Scientist: The target is the cell division ATP-binding protein FtsE, from the Bacteroidota/Chlorobiota group.

Target sequence: MSLRTGDFCYLLGPTGSGKSSILKLFYRAVKPTKGEVKLHGETIQTLPNRKTPYIRRQIGVVFQDFQLLQDRNVFENIAFALRVTDTPSSKIEGRVKHLLDLVGLSHKKKESVHVLSGGEQQRISIARALANAPDVLLADEPTGNLDPGASTTIMELLHQINREQNVTTLMVTHDHSLVKRYPGKRLELKDGTLYDPSITPTQRLSSI

Starting minibinder: MKLEIYEKDDKLIIRIKNYELDVFKNEDGNLEGRIYKIKDGKKYYQGKFIYNDEDAVLKHIFLFIFEFQ

Backbone model:
Amino acid sequence: MSLRTGDFCYLLGPTGSGKSSILKLFYRAVKPTKGEVKLHGETIQTLPNRKTPYIRRQIGVVFQDFQLLQDRNVFENIAFALRVTDTPSSKIEGRVKHLLDLVGLSHKKKESVHVLSGGEQQRISIARALANAPDVLLADEPTGNLDPGASTTIMELLHQINREQNVTTLMVTHDHSLVKRYPGKRLELKDGTLYDPSITPTQRLSSI
Amino acid sequence: MKLEIYEKDDKLIIRIKNYELDVFKNEDGNLEGRIYKIKDGKKYYQGKFIYNDEDAVLKHIFLFIFEFQ
Repeated sequence: MSLRTGDFCYLLGPTGSGKSSILKLFYRAVKPTKGEVKLHGETIQTLPNRKTPYIRRQIGVVFQDFQLLQDRNVFENIAFALRVTDTPSSKIEGRVKHLLDLVGLSHKKKESVHVLSGGEQQRISIARALANAPDVLLADEPTGNLDPGASTTIMELLHQINREQNVTTLMVTHDHSLVKRYPGKRLELKDGTLYDPSITPTQRLSSI
Repeated sequence: MKLEIYEKDDKLIIRIKNYELDVFKNEDGNLEGRIYKIKDGKKYYQGKFIYNDEDAVLKHIFLFIFEFQ
């Protein structure tokens, strides 16, 4: 079973931290087509071999803990994602304004991230993840640090973006109540294998 | 694309393309990441991240990789 364009999928993991599951997904999804990854001067990732061609995908990531530039304002946090991908400087302001409107924070463009609520910080993280028009939005426990009210608004925003922007979305969560409340395809991760508990336990997702 | 991760001067250094992330324990005892743009052998400060723990650093390294695909 693979993600289709415009799907909203939940990945239900057995661990509350989600860190092991998300690392496995990222490792499979971002396996480089060439080059090497070095840790402490040692290569930990060799070039992908001929067995599985990796199709390069632009992926936006939403983290549970937001991962915002702490000494930069709202505008600058989103603009940074565009600068990293060499977006022409003449296009950055317009794109950031559009993204802030999409997440309902146009009025806080110049605010320091420190004065924002967790829900507002997560809206900025979502805007940043969307900045480069990704093929896939990967959300790792995006409501895990939020109160119930903020969690509801973030879930509604993610589904709105999925429908209106046609962005394929994979949400990693351990919260089955969110999955029941908000429609989407349900996948489980068991012993490193993805399966759809509503169809067949033996069905395996080979890659994302 | 090349990704390099190594230690120097009690910092974890992550380099990808023309960017460098320096991760270290700051004076407040928090894990801090400073990101720089590299141009003509010089580092130009872009901003900083504060991490709750080492797992947040690992997740952020993966974000760094995604942004450079």

All structures and effects of edits here are computed predictions, not measurements.

The first round is Asp55→Arg in the binder's helix, where the aspartate has no steady target contact. What happens?

Colleague: Predicted binding is greatly reduced, and the binder has no reliable placement on the target. The starting contacts don't explain this, though the reversed charge may be unwelcome near the target's Lys19.

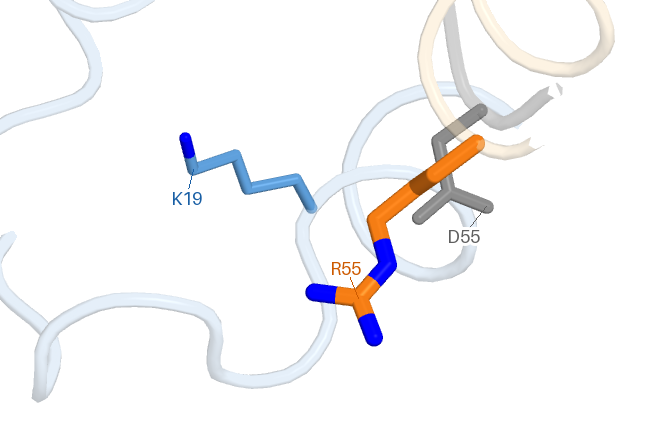
Asp55→Arg beside target Lys19, with old side chains in gray, new ones in orange and target residues in blue. The close-ups each come from a single predicted structure, whose polar contacts are dashed; the text follows the consensus of the predictions, so the two can differ.

Scientist: What about Tyr51→Lys, in the binder's fifth strand? The tyrosine rests on the target's Gln67.

Colleague: It comes out behind in the prediction. Lysine only grazes target Asp65, Gln67 and Gln70, so the flat ring probably covers this surface better. The starting design remains the template, the best so far, on which edits are made.

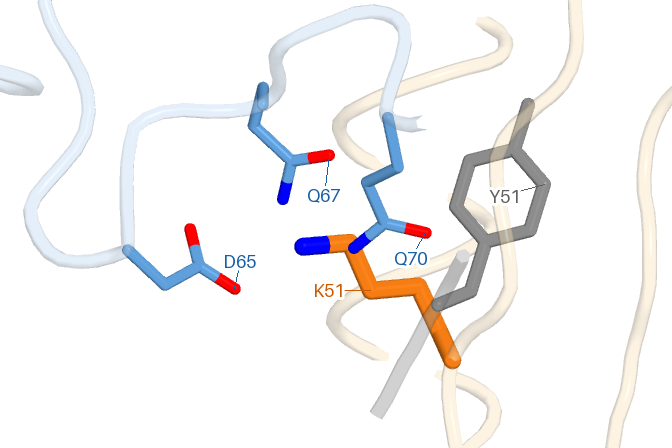
Tyr51→Lys with target Asp65, Gln67 and Gln70.

Scientist: Next, Glu7→Lys in the first strand comes with Phe68→Val in the helix. The old residues touch target His40 and Val84, respectively.

Colleague: The pair is expected to hurt badly. No dependable complex emerges. Valine may be too short to reach Val84, but this round cannot separate the edits.

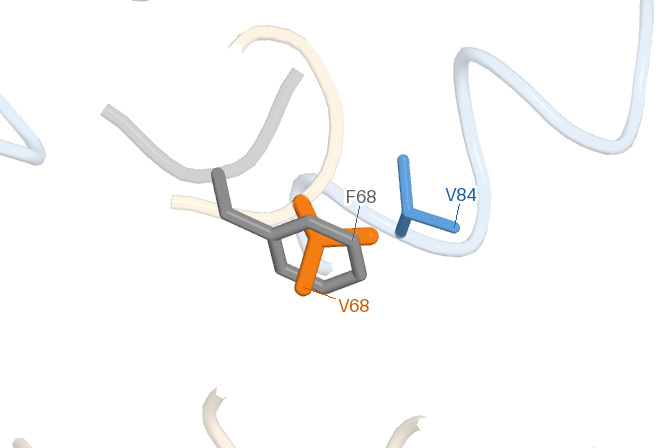
Phe68→Val with target Val84.

Scientist: And Gly47→Tyr with Phe68→Trp? The fifth-strand glycine skims target Leu69, Asp71 and Arg72, while the phenylalanine meets target Val84.

Colleague: This falls far behind the template in the prediction, and its placement is uncertain. Both edits add bulk, so crowding at either site is plausible.

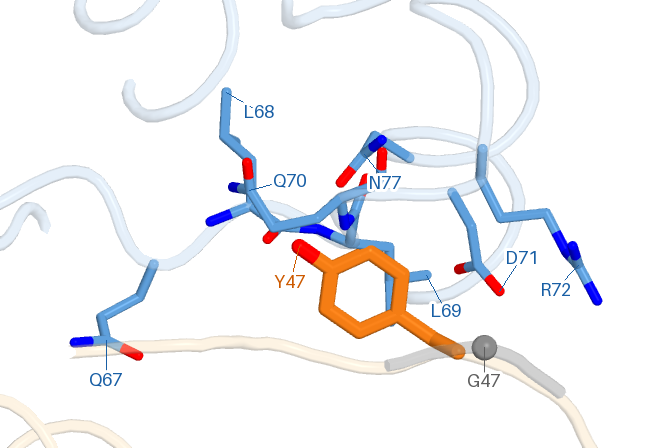
Gly47→Tyr overlaid on the template's pose, with target Gln67 through Arg72 and Asn77.

Scientist: How does Phe66→Ala fare? That helix residue sits against target Phe26, Val30, Ile59 and Val61.

Colleague: Predicted binding is reduced. Alanine keeps only a faint contact with Val30, probably leaving this hydrophobic patch poorly covered when nothing else is edited.

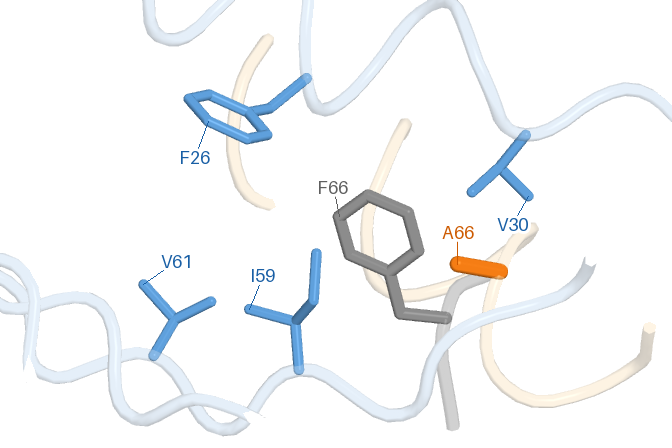
Phe66→Ala with target Phe26, Val30, Ile59 and Val61.

Scientist: In the binder's fourth strand, Ile35 leans on target Phe80. What does Ile35→Gln do?

Colleague: It is expected to hurt greatly, leaving no trustworthy pose. A polar amide is likely a poor substitute for a branched hydrocarbon against that aromatic ring.

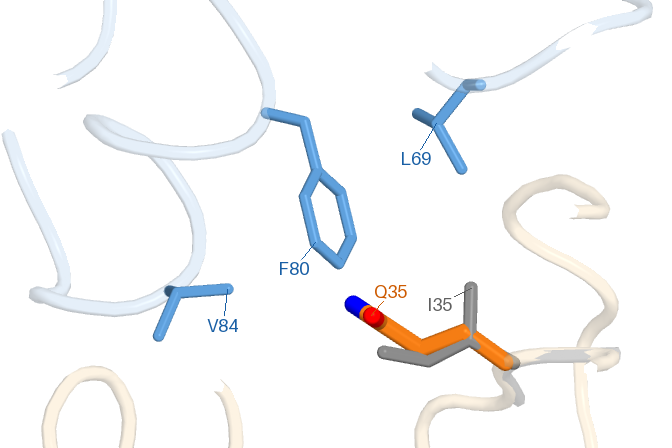
Ile35→Gln overlaid on the template's pose, with target Leu69, Phe80 and Val84.

Scientist: What about Glu7→Lys alone, replacing the glutamate that lies against target His40?

Colleague: Predicted binding is improved, and this becomes the template. The lysine has no steady partner, while binder Asn52 gains a hydrogen bond to target Asp65, so the benefit may be indirect. This also points to Phe68→Val as the likely trouble in the earlier pair.

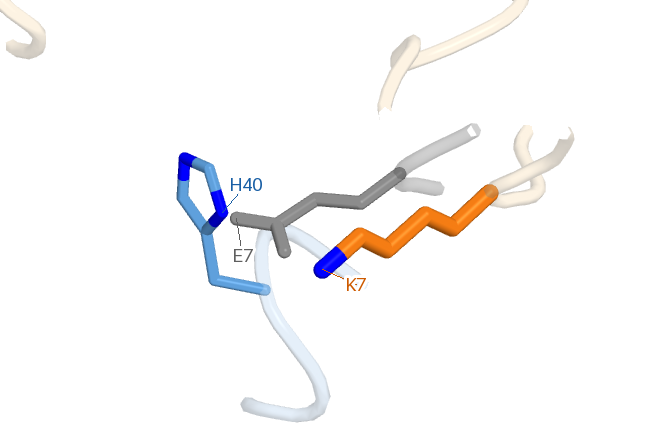
Glu7→Lys with target His40.

Scientist: Now take Ile35→Glu with Leu63→Ala. The isoleucine contacts target Phe80, and the leucine, in the helix, contacts target Val61 and Phe63.

Colleague: Predicted binding drops sharply, with no convincing placement. Putting a charge against Phe80 and trimming the leucine could each spoil hydrophobic packing.

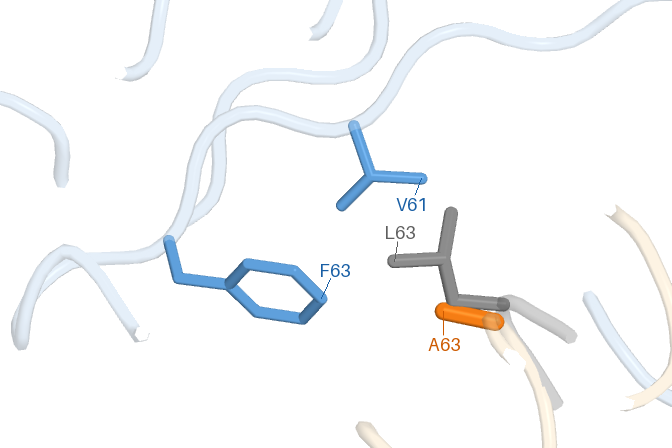
Leu63→Ala overlaid on the template's pose, with target Val61 and Phe63.

Scientist: What of Ile65→Tyr with Phe66→Ala, neighbours in the helix? The isoleucine just brushes target Val30, and the phenylalanine lies against target Phe26, Val30 and Ile59.

Colleague: Together they come out ahead in the prediction, and both join the template. The binder shifts, with tyrosine settling on target Ala29 and alanine scarcely reaching Ile59. Since Phe66→Ala alone hurt on the earlier template, the new ring may compensate for the lost one by supporting a different fit.

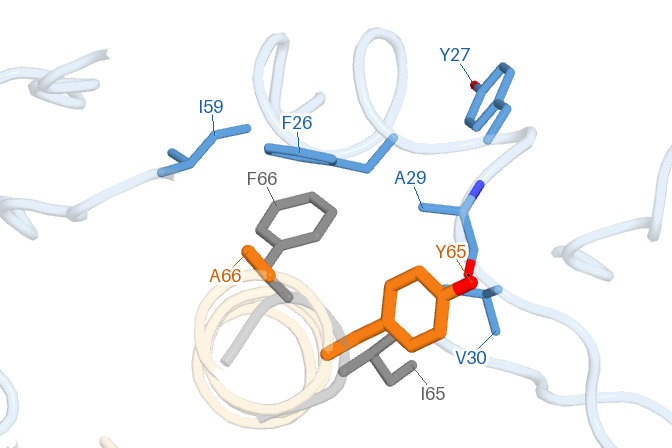
Ile65→Tyr and Phe66→Ala with target Phe26, Tyr27, Ala29, Val30 and Ile59.

Scientist: And Gln46→Glu in the fifth strand? The glutamine touches target Phe80 and has a backbone hydrogen bond with target Arg72.

Colleague: Predicted binding is essentially unchanged, so the template stays. Glutamate keeps both contacts and adds a salt bridge to target Arg83, while binder Leu58 loses touch with target Leu39. That loss, or the cost of stripping water from the charges, may offset the bridge.

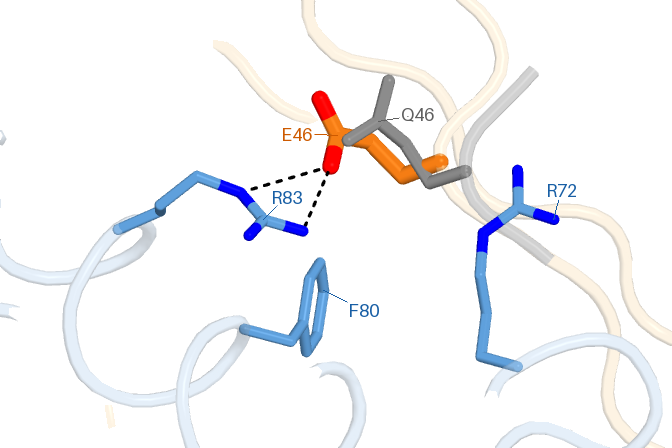
Gln46→Glu with target Arg72, Phe80 and Arg83.

Scientist: This round pairs Phe49→Leu with Leu58→Ile. The fifth-strand phenylalanine covers target Gln67, Leu68 and Leu69; the helix leucine meets target Leu23, Leu39 and Ile44.

Colleague: The prediction puts it about level with the template, and neither edit is kept. Binder Leu49 covers the same residues, and Ile58 trades target Ile44 for His40. Similar hydrophobic side chains seem to suffice.

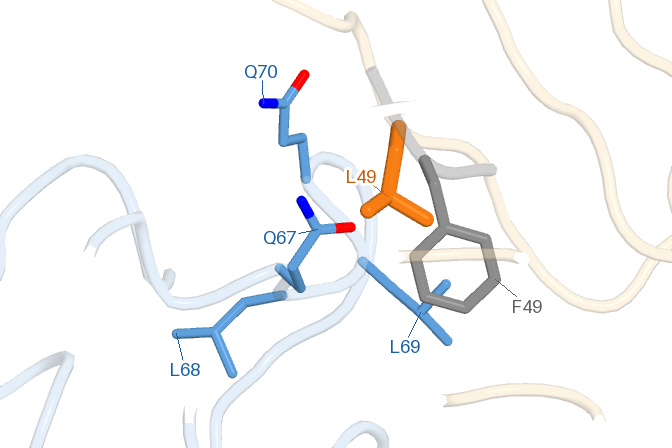
Phe49→Leu with target Gln67, Leu68, Leu69 and Gln70.

Scientist: Suppose Phe49→Leu comes with Ile5→Leu instead? That first-strand isoleucine rests on target Val37.

Colleague: Again predicted binding hardly moves, and the template stands. In a shifted pose, binder Leu5 only grazes target Thr46, and Leu49 retains target Gln67 and Leu68. Contacts gained and lost elsewhere may balance out.

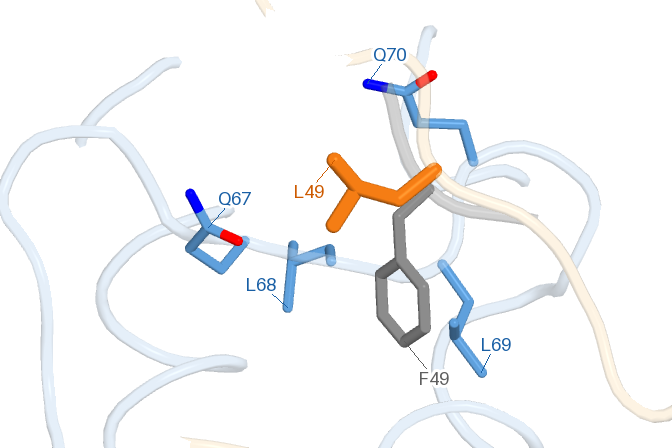
Phe49→Leu beside the target's Gln67 through Gln70.

Scientist: How about Leu58→Ile with Lys59→Val in the helix? The leucine touches target Leu23, Leu39 and Ile44. The lysine lies along target Ile22 and Phe63 and forms a salt bridge with Asp140.

Colleague: They come out far behind in the prediction. The binder moves, leaving Ile58 on target Leu23 and Val59 on target Lys19 and Leu23. Leu58→Ile was tolerated in another pair, so suspicion falls on valine, which is short and ill-suited to helices. The salt bridge alone is an unlikely explanation, since the previous two rounds lost it without a net penalty.

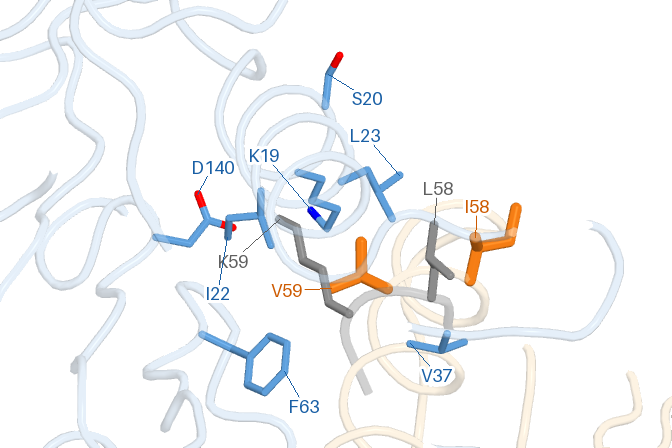
Leu58→Ile and Lys59→Val with target residues including Lys19, Ile22, Leu23, Phe63 and Asp140.

Scientist: Also in the helix, what do His60→Asn and Phe68→Met do? The histidine lightly touches target Phe63 and Gln67, and the phenylalanine sits on target Val84.

Colleague: They are expected to help, and both enter the template. Asparagine packs against Gln67 and hydrogen-bonds to it, while methionine keeps the Val84 contact. As the pose shifts, binder Phe62 reaches target Val61, and binder Glu67 forms a salt bridge with target Arg128. A better polar match and a flexible hydrophobic chain may both contribute, but neither is isolated.

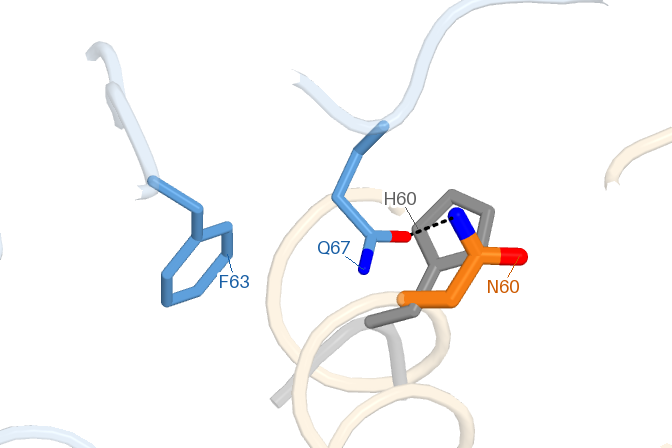
His60→Asn with target Phe63 and Gln67.

Scientist: And Tyr6→Phe with Asn30→Gln? The first-strand tyrosine contacts target Ile44; the fourth-strand asparagine has no steady target partner.

Colleague: Predicted binding stays about the same, so neither is carried forward. Phenylalanine skims target Leu39 and His40, and glutamine finds no lasting contact. The tyrosine's hydroxyl appears to matter little.

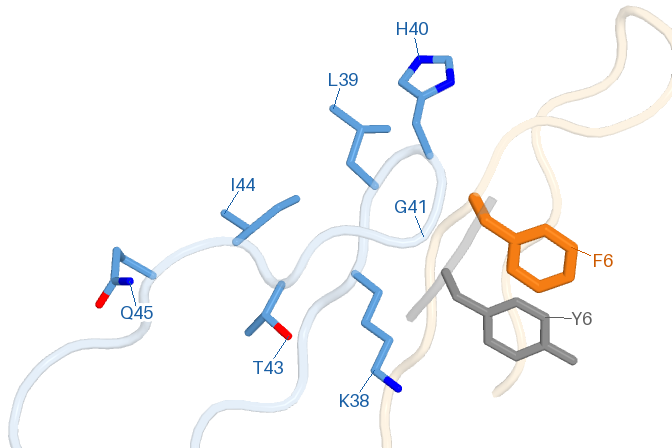
Tyr6→Phe with target residues including Leu39, His40 and Ile44.

Scientist: Which design is best overall?

Colleague: The one carrying Glu7→Lys, His60→Asn, Ile65→Tyr, Phe66→Ala and Phe68→Met. It comes out far ahead of the start in the prediction, with a confidently modelled interface.

Final sequence: MKLEIYKKDDKLIIRIKNYELDVFKNEDGNLEGRIYKIKDGKKYYQGKFIYNDEDAVLKNIFLFYAEMQ

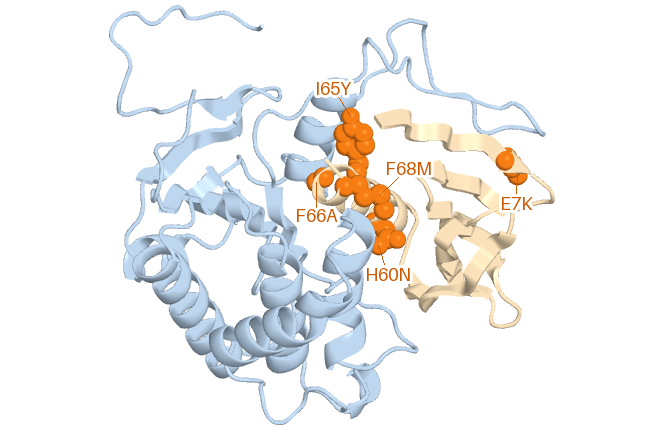
The final complex, with the target in pale blue, the binder in pale orange and side chains that differ from the start as orange spheres.

Scientist: So what does this target want from a binder?

Colleague: The predictions favor hydrophobic cover for target Phe80 and Val84, supplied by binder Tyr19, Ile35, Phe64 and Met68. Along the target's Gln67 to Arg72 loop, they favor a strand making backbone hydrogen bonds, with phenylalanine or leucine at binder position 49 and tyrosine over lysine at 51.

In the favored helix, Phe62 and Leu63 meet hydrophobic target residues, and Tyr65, paired with a small Ala66, ends up on target Val30 and Ile55. Binder Lys59 lays its long chain against target Leu23 and Phe63. Binder Asp55, Asn60 and Glu67 make polar links to target Lys19, Gln67 and Arg128, respectively; the first is a salt bridge, which may explain why arginine fares so poorly at 55.

The predictions argue against that charge reversal, polar residues at binder position 35, and trimming Phe66 alone. With less certainty, because the edits come in pairs, they also disfavor tyrosine at 47, valine at 59, alanine at 63, and valine or tryptophan at 68.